The target is a bacterial DUF3795 domain-containing protein.

Target sequence: MSTRMNQNEIIAPCGMNCQLCYGYVRKKNRCNGCLRMNNANEPDVWRKCSIVHCEDRAKTASGFCYECTRYPCRRLKDLDKRYTTKYGMSMLDNLLFIKEKGLEEFVRAEQEKWKCRNCGAGLSVHRDFCLQCGNKYR

Starting nanobody, numbered sequentially along the chain: EVQLVESGGGLVQPGGSLRLSCVGSGRDLSKYPMGWYRQAPGQEPEFLARIMFTGTIYYADSVKGRFTISRDLAKSTVYLQMDYLKPEDTAVYYCNAIDVTERKEAWGQGTQVTVSS

Computed backbone of the complex, before any changes:
Amino acid sequence: MSTRMNQNEIIAPCGMNCQLCYGYVRKKNRCNGCLRMNNANEPDVWRKCSIVHCEDRAKTASGFCYECTRYPCRRLKDLDKRYTTKYGMSMLDNLLFIKEKGLEEFVRAEQEKWKCRNCGAGLSVHRDFCLQCGNKYR
Amino acid sequence: EVQLVESGGGLVQPGGSLRLSCVGSGRDLSKYPMGWYRQAPGQEPEFLARIMFTGTIYYADSVKGRFTISRDLAKSTVYLQMDYLKPEDTAVYYCNAIDVTERKEAWGQGTQVTVSS
Repeated sequence: MSTRMNQNEIIAPCGMNCQLCYGYVRKKNRCNGCLRMNNANEPDVWRKCSIVHCEDRAKTASGFCYECTRYPCRRLKDLDKRYTTKYGMSMLDNLLFIKEKGLEEFVRAEQEKWKCRNCGAGLSVHRDFCLQCGNKYR
Repeated sequence: EVQLVESGGGLVQPGGSLRLSCVGSGRDLSKYPMGWYRQAPGQEPEFLARIMFTGTIYYADSVKGRFTISRDLAKSTVYLQMDYLKPEDTAVYYCNAIDVTERKEAWGQGTQVTVSS
């Protein structure tokens, strides 16, 4: 979708890559990404997310959690632990990458890392199979 | 309190190869982003490579294609394979481990690499 989000807006403040989020890539009732939400018909997960709505994080120059003086806070650590345990993806790894190499290089690396080895489509971490071809990748 | 020890440095001719090792103790290294840096006399330290907690790898542009970072978790060791070495690669090479959760870094003592005819 050419009007969804540009490359710089696809990465959430917590380090989540929205292209890996089932809510972003699914065919129906798709979210617009954590940085592009409007108030109408927002998903419950976005509405309840304490990191997206965090004022201390929003005051940083980049808007990313790694610039917050409380980084890494308990909320972020809990999110990171859940994603590493359940999905094999780390918010803290992502944020360190962005800090060290920048957002543009991170997005490029993510597109290669999460590419289905069978058909080339982008993967979602919320599924252990490719949504396009069904190949189990996890 | 991770302790890191680098080894494998030495004298090598231009175009040659060298493999550095970084052995950790005190904690399970699989939990930490690990990286390699180098510093030549009178220069700022230069980042070379990172292997993340989840296994994602990235390199500095200056060494991409010539250097390869890897790890052997069973041996608590991180490696830097250096190919096609140039005189400009002469430096002291350091590994580090980052504990992002506790905002701490551990560093080794360094190993000298000299590329000369």

Every structure here is computed, and every verdict on binding comes from a prediction of the interface rather than a measurement.

## Variant 1

Substituting Phe53 to Tyr and Tyr58 to Phe in the binder's CDR2 gives a predicted loss in affinity. In the starting design, Phe53 lies against target Thr84 and Asp93, while Tyr58 rests on target Phe97 and Lys101 and hydrogen-bonds to Glu100. One ring gains a hydroxyl and the other loses its own. Either change could matter, and the variant has no reliable pose to distinguish them.

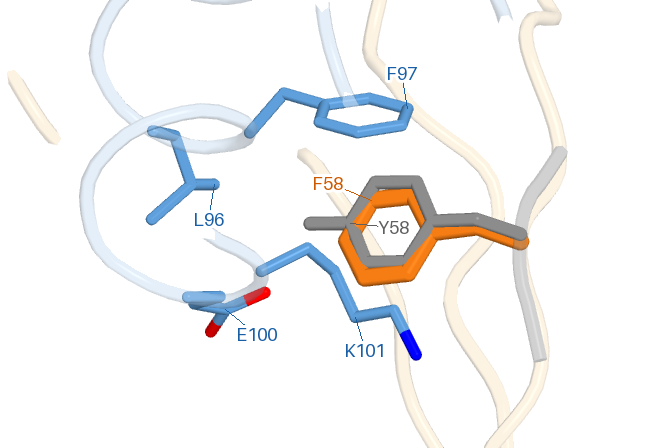
Tyr58 to Phe near target Phe97, Glu100 and Lys101, with the old side chain gray, the new one orange and target residues blue. Each close-up shows one of several predicted models, with close polar atoms joined by dashes; the text counts only contacts that most of the models share.

## Variant 2

Phe53 to Leu with Tyr59 to Gly, both in CDR2, is expected to leave the binder holding the target less tightly. The original residues make backbone hydrogen bonds to target Asp93 and Lys101, respectively. Such bonds can survive a side-chain change, but glycine may loosen the supporting strand. The variant's placement is uncertain.

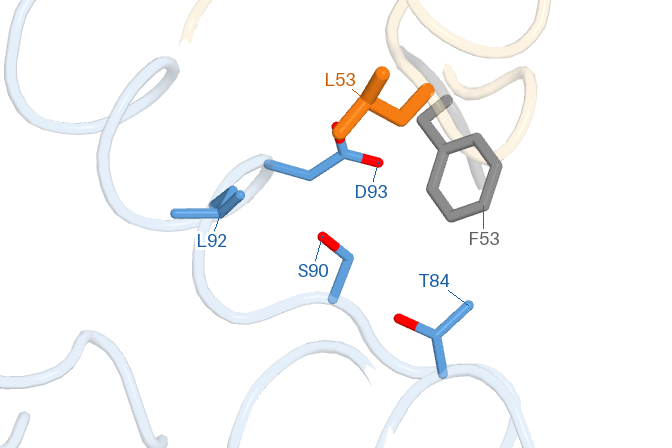
Phe53 to Leu near target Thr84 and Asp93.

## Variant 3

According to the model, Thr56 to Gln in CDR2 with Arg103 to Lys in CDR3 likely diminishes binding sharply. Thr56 touches target Phe97 and hydrogen-bonds to Lys113. Arg103 lies along target Tyr71 and Pro72, bonding to the loop backbone at Thr69 and Tyr71. Lysine keeps the charge but lacks arginine's flat, branched set of donors, and glutamine may overreach the threonine site.

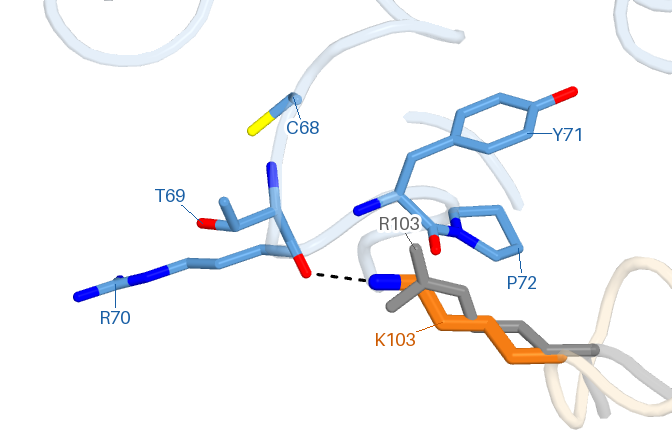
Arg103 to Lys near target Thr69, Tyr71 and Pro72.

## Variant 4

Pro33 to Leu in CDR1 with Thr56 to Ile likely makes a much poorer binder than the current lead. Pro33 sits against Leu96 on a target helix, where leucine would add bulk and relax the binder's backbone. Isoleucine keeps threonine's branching but cannot hydrogen-bond to target Lys113. Both are plausible costs.

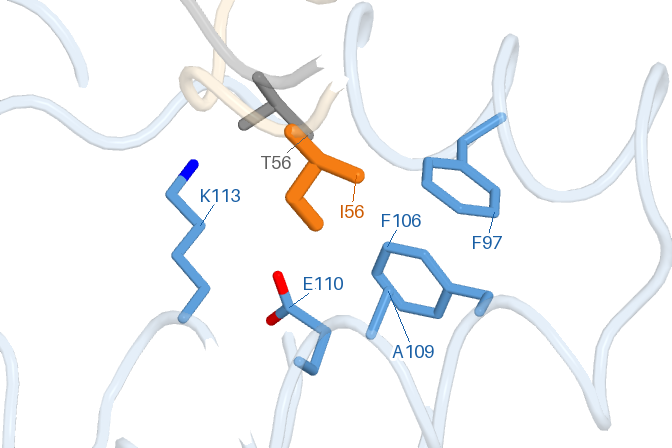
Thr56 to Ile, overlaid on the earlier pose, near target Phe97 and Lys113.

## Variant 5

With Arg50 to Leu in CDR2 and Arg103 to Leu, predicted binding comes out far weaker than for the current lead. Arg50 forms a salt bridge with target Glu100, and Arg103 donates hydrogen bonds to the target loop. Leucine can do neither, so two polar anchors are probably lost together.

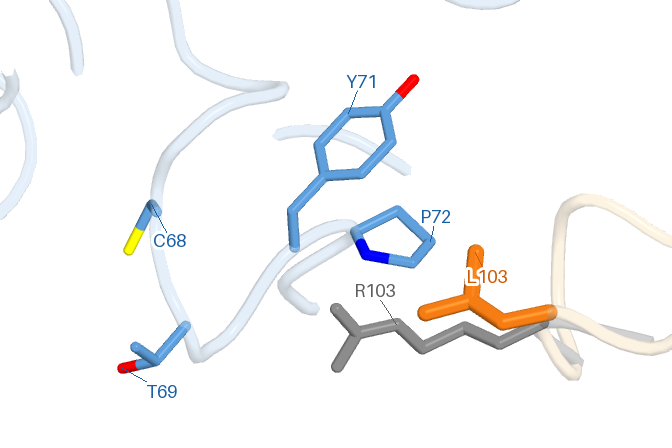
Arg103 to Leu, overlaid on the earlier pose, near target Thr69, Tyr71 and Pro72.

## Variant 6

Arg50 to Ile with Thr101 to Ala in CDR3 shows a large computed loss in affinity. The charge that pairs with target Glu100 is again removed, and alanine offers less surface to target Lys77 than threonine does. The salt bridge is a suspect, although no dependable structure confirms this.

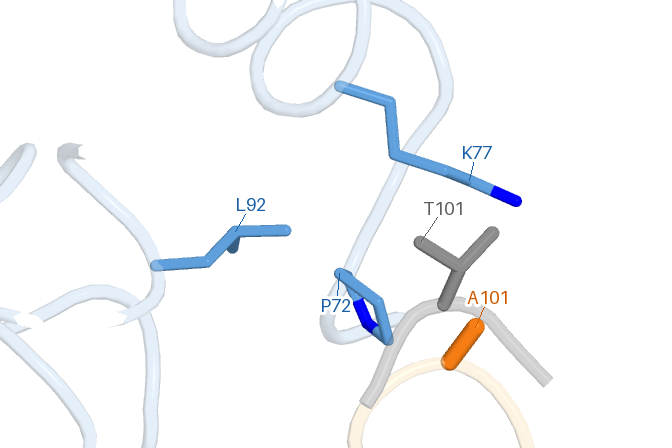
Thr101 to Ala near target Pro72, Lys77 and Leu92.

## Variant 7

Thr54 to Lys in CDR2 with Val100 to Phe in CDR3 probably leaves the binder gripping far less tightly. Thr54 touches target Ser90 and hydrogen-bonds to Asp93 through both backbone and hydroxyl. Lysine complements the acid in charge but may be too long for this close arrangement. Phenylalanine may also crowd the space valine occupies between target Tyr71 and Leu92.

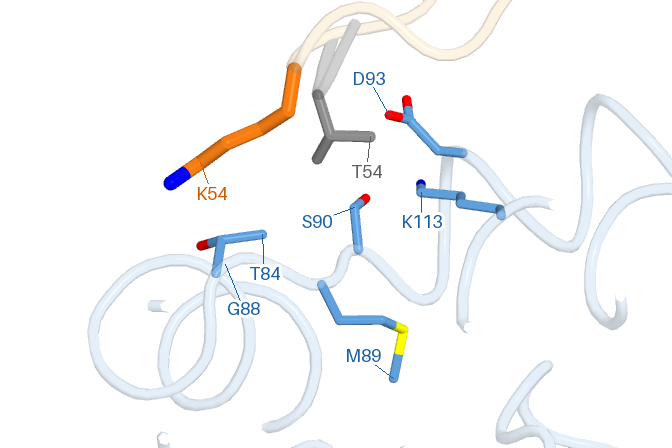
Thr54 to Lys, overlaid on the earlier pose, near target Ser90 and Asp93.

## Variant 8

The model suggests that Arg50 to Leu with Thr56 to Ser greatly diminishes binding. Serine retains a hydroxyl for target Lys113 but drops a methyl that may help cover Phe97. Since that change is modest, suspicion again falls on the missing salt bridge to target Glu100, though the effects are not separated.

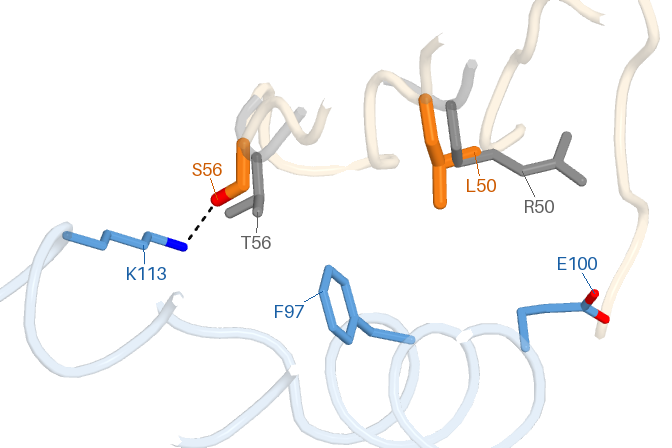
Thr56 to Ser and Arg50 to Leu near target Phe97, Glu100 and Lys113.

## Variant 9

Val100 to Ser with Thr101 to His, both in CDR3, likely makes a better binder than the current lead. Ser100 keeps valine's contact with target Leu92 but gives up Tyr71. Where Thr101 only rests on target Lys77, His101 adds a backbone hydrogen bond to that residue, touches Leu92 and hydrogen-bonds to Asp80.

Histidine's longer, polar ring seems suited to this mix of charged and hydrophobic helical surface, and the smaller serine may give it room. Credit belongs to the pair, and both substitutions are carried forward in the new lead.

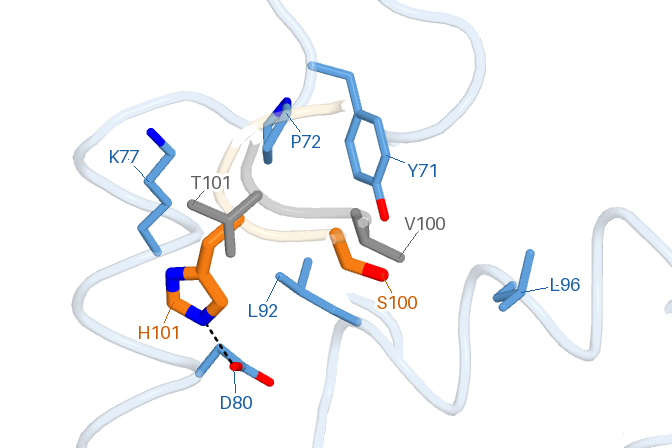
Thr101 to His and Val100 to Ser near target Tyr71, Lys77, Asp80 and Leu92.

## Variant 10

With Tyr58 to Leu and the binder's CDR3 Glu105 to Asp, modelled binding comes out much weaker than for the current lead. Tyr58 covers target Phe97, Glu100 and Lys101, and leucine cannot reproduce its hydrogen bond to Glu100. Binder Glu105 has no persistent target contact, so any effect of shortening it is unexplained by the interface.

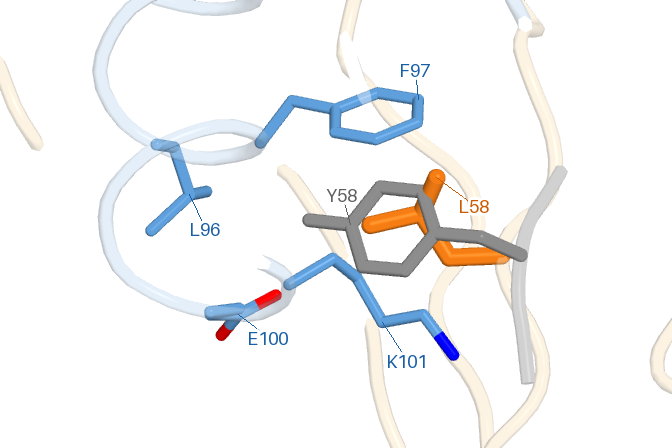
Tyr58 to Leu near target Phe97, Glu100 and Lys101.

## Variant 11

Tyr58 to His with Ser100 to Phe brings a steep predicted loss in affinity. Histidine is more polar than tyrosine and may sit less well on target Phe97. Phenylalanine places a large ring where serine meets target Leu92, possibly displacing the neighboring binder His101. The model cannot place this variant with confidence.

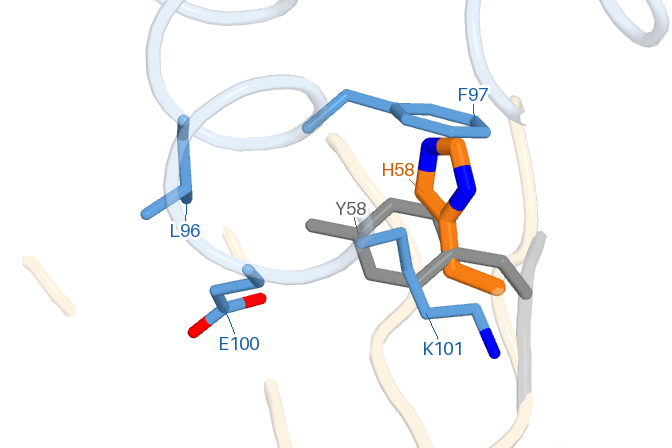
Tyr58 to His, overlaid on the earlier pose, near target Phe97, Glu100 and Lys101.

## Variant 12

His101 to Asp with Arg103 to Trp probably leaves the binder attached far less tightly. Aspartate puts a negative charge where histidine bonds to target Asp80, inviting repulsion despite the nearby Lys77. Tryptophan offers a flat face to target Tyr71 and Pro72 but is unlikely to match arginine's bonds to the loop backbone.

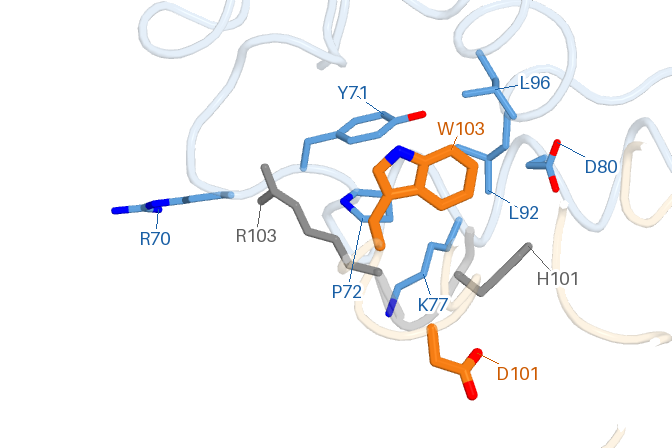
Arg103 to Trp and His101 to Asp near target Tyr71, Pro72, Lys77 and Asp80.

## Variant 13

In the model, Ile98 to Lys with Ser100 to Asn, both in CDR3, likely diminishes binding by a wide margin. Ile98 contacts target Leu96, and Ser100 contacts target Leu92. Lysine brings a charge onto this hydrophobic patch and asparagine a larger polar group, and either could be costly to bury.

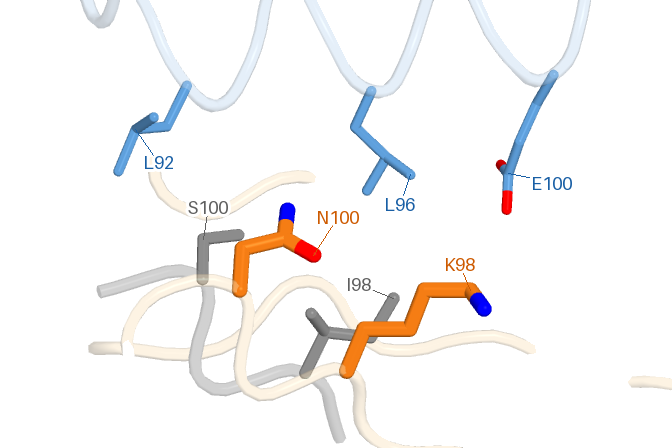
Ser100 to Asn and Ile98 to Lys near target Leu92 and Leu96.

## Variant 14

His101 to Glu with Arg103 to Phe likely yields a far poorer binder than the current lead. The chemistry echoes variant 12: an acid replaces the partner of target Asp80, and a ring replaces the donor to the backbone of target Thr69 and Tyr71. Glutamate's extra length does not appear to rescue the combination.

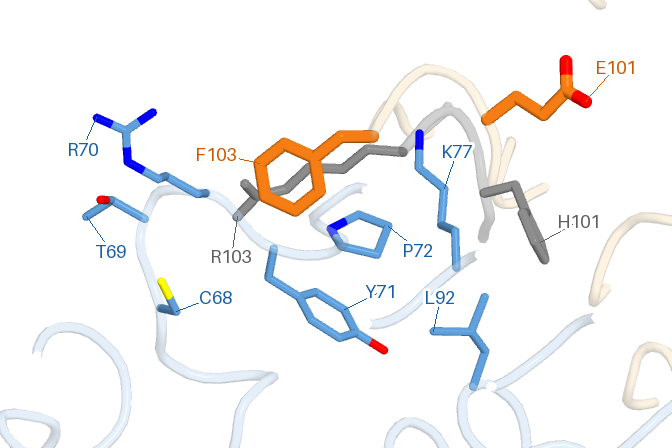
Arg103 to Phe and His101 to Glu near target Thr69, Tyr71, Pro72 and Lys77.

## Variant 15

With Tyr58 to Arg and Ser100 to Trp, computed binding falls well below that of the current lead. Arginine could pair with target Glu100, but it would also bring positive charge near target Lys101. Tryptophan is bulkier still than phenylalanine beside target Leu92, so crowding at binder position 100 is again a possible cause.

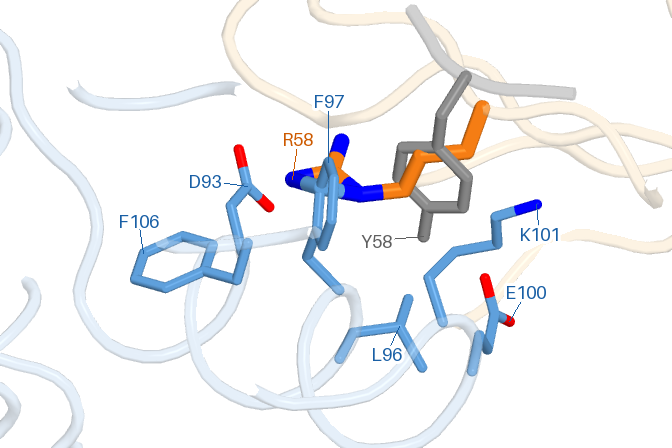
Tyr58 to Arg near target Phe97, Glu100 and Lys101.

## Variant 16

Phe53 to Thr with Tyr58 to Leu gives a predicted gain in affinity. Thr53 gives up phenylalanine's contact with target Thr84 but keeps the backbone bond to Asp93, and now also nestles against that acid and hydrogen-bonds to it through its side chain. Leu58 still covers target Phe97, Glu100 and Lys101, without tyrosine's hydrogen bond.

Elsewhere, binder Arg50 settles against target Leu96 and Glu100. Binder Tyr37 loses a hydrogen bond to target Glu100, and binder Lys64 loses a salt bridge to target Glu105.

Leu58 also appears in variant 10, so its predicted effect depends on the accompanying change. Thr53 may more than compensate for it, or Asp105 may have caused the earlier loss. Both substitutions are carried forward.

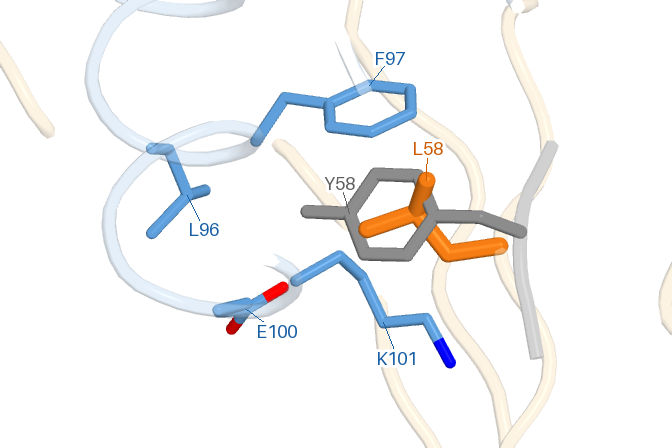
Tyr58 to Leu near target Phe97, Glu100 and Lys101.

## The resulting design

Variant 16 is the overall best, carrying Phe53 to Thr, Tyr58 to Leu, Val100 to Ser and Thr101 to His. It is predicted to bind far better than the starting nanobody, with a moderately confident interface.

Final sequence: EVQLVESGGGLVQPGGSLRLSCVGSGRDLSKYPMGWYRQAPGQEPEFLARIMTTGTILYADSVKGRFTISRDLAKSTVYLQMDYLKPEDTAVYYCNAIDSHERKEAWGQGTQVTVSS

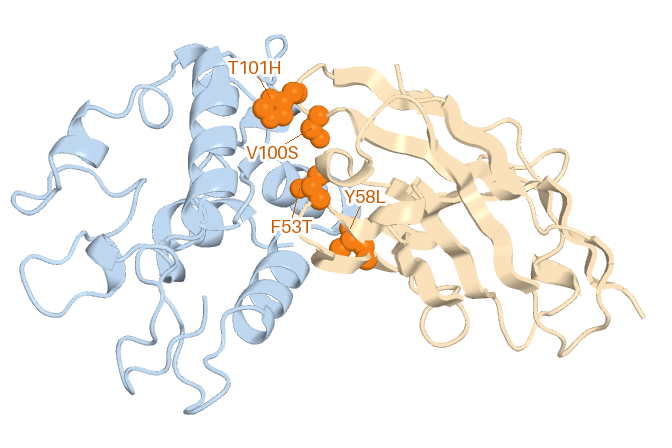
The final complex, with the target pale blue, the binder pale orange and side chains that differ from the start as orange spheres.

## What this target wants

Because substitutions come in pairs, preferences at single positions remain inferences. Along the target helix bearing Asp93, the predictions favor small hydroxyl side chains at binder positions 53 and 54, and nonpolar cover for target Leu96 and Phe97 from binder Pro33, Met52, Leu58 and Ile98. They favor keeping binder Arg50 for target Glu100 and Thr56 for target Lys113. Target Lys101 is held by the backbone of binder Tyr59 and a salt bridge from framework Asp61.

In CDR3, the predictions favor a small residue at 100, histidine at 101 to span target Lys77, Asp80 and Leu92, and arginine at 103 for the target loop backbone. They argue against aromatic bulk at 100, acids at 101, lysine at 54 or 98, and replacing Arg50, Thr56 or Arg103.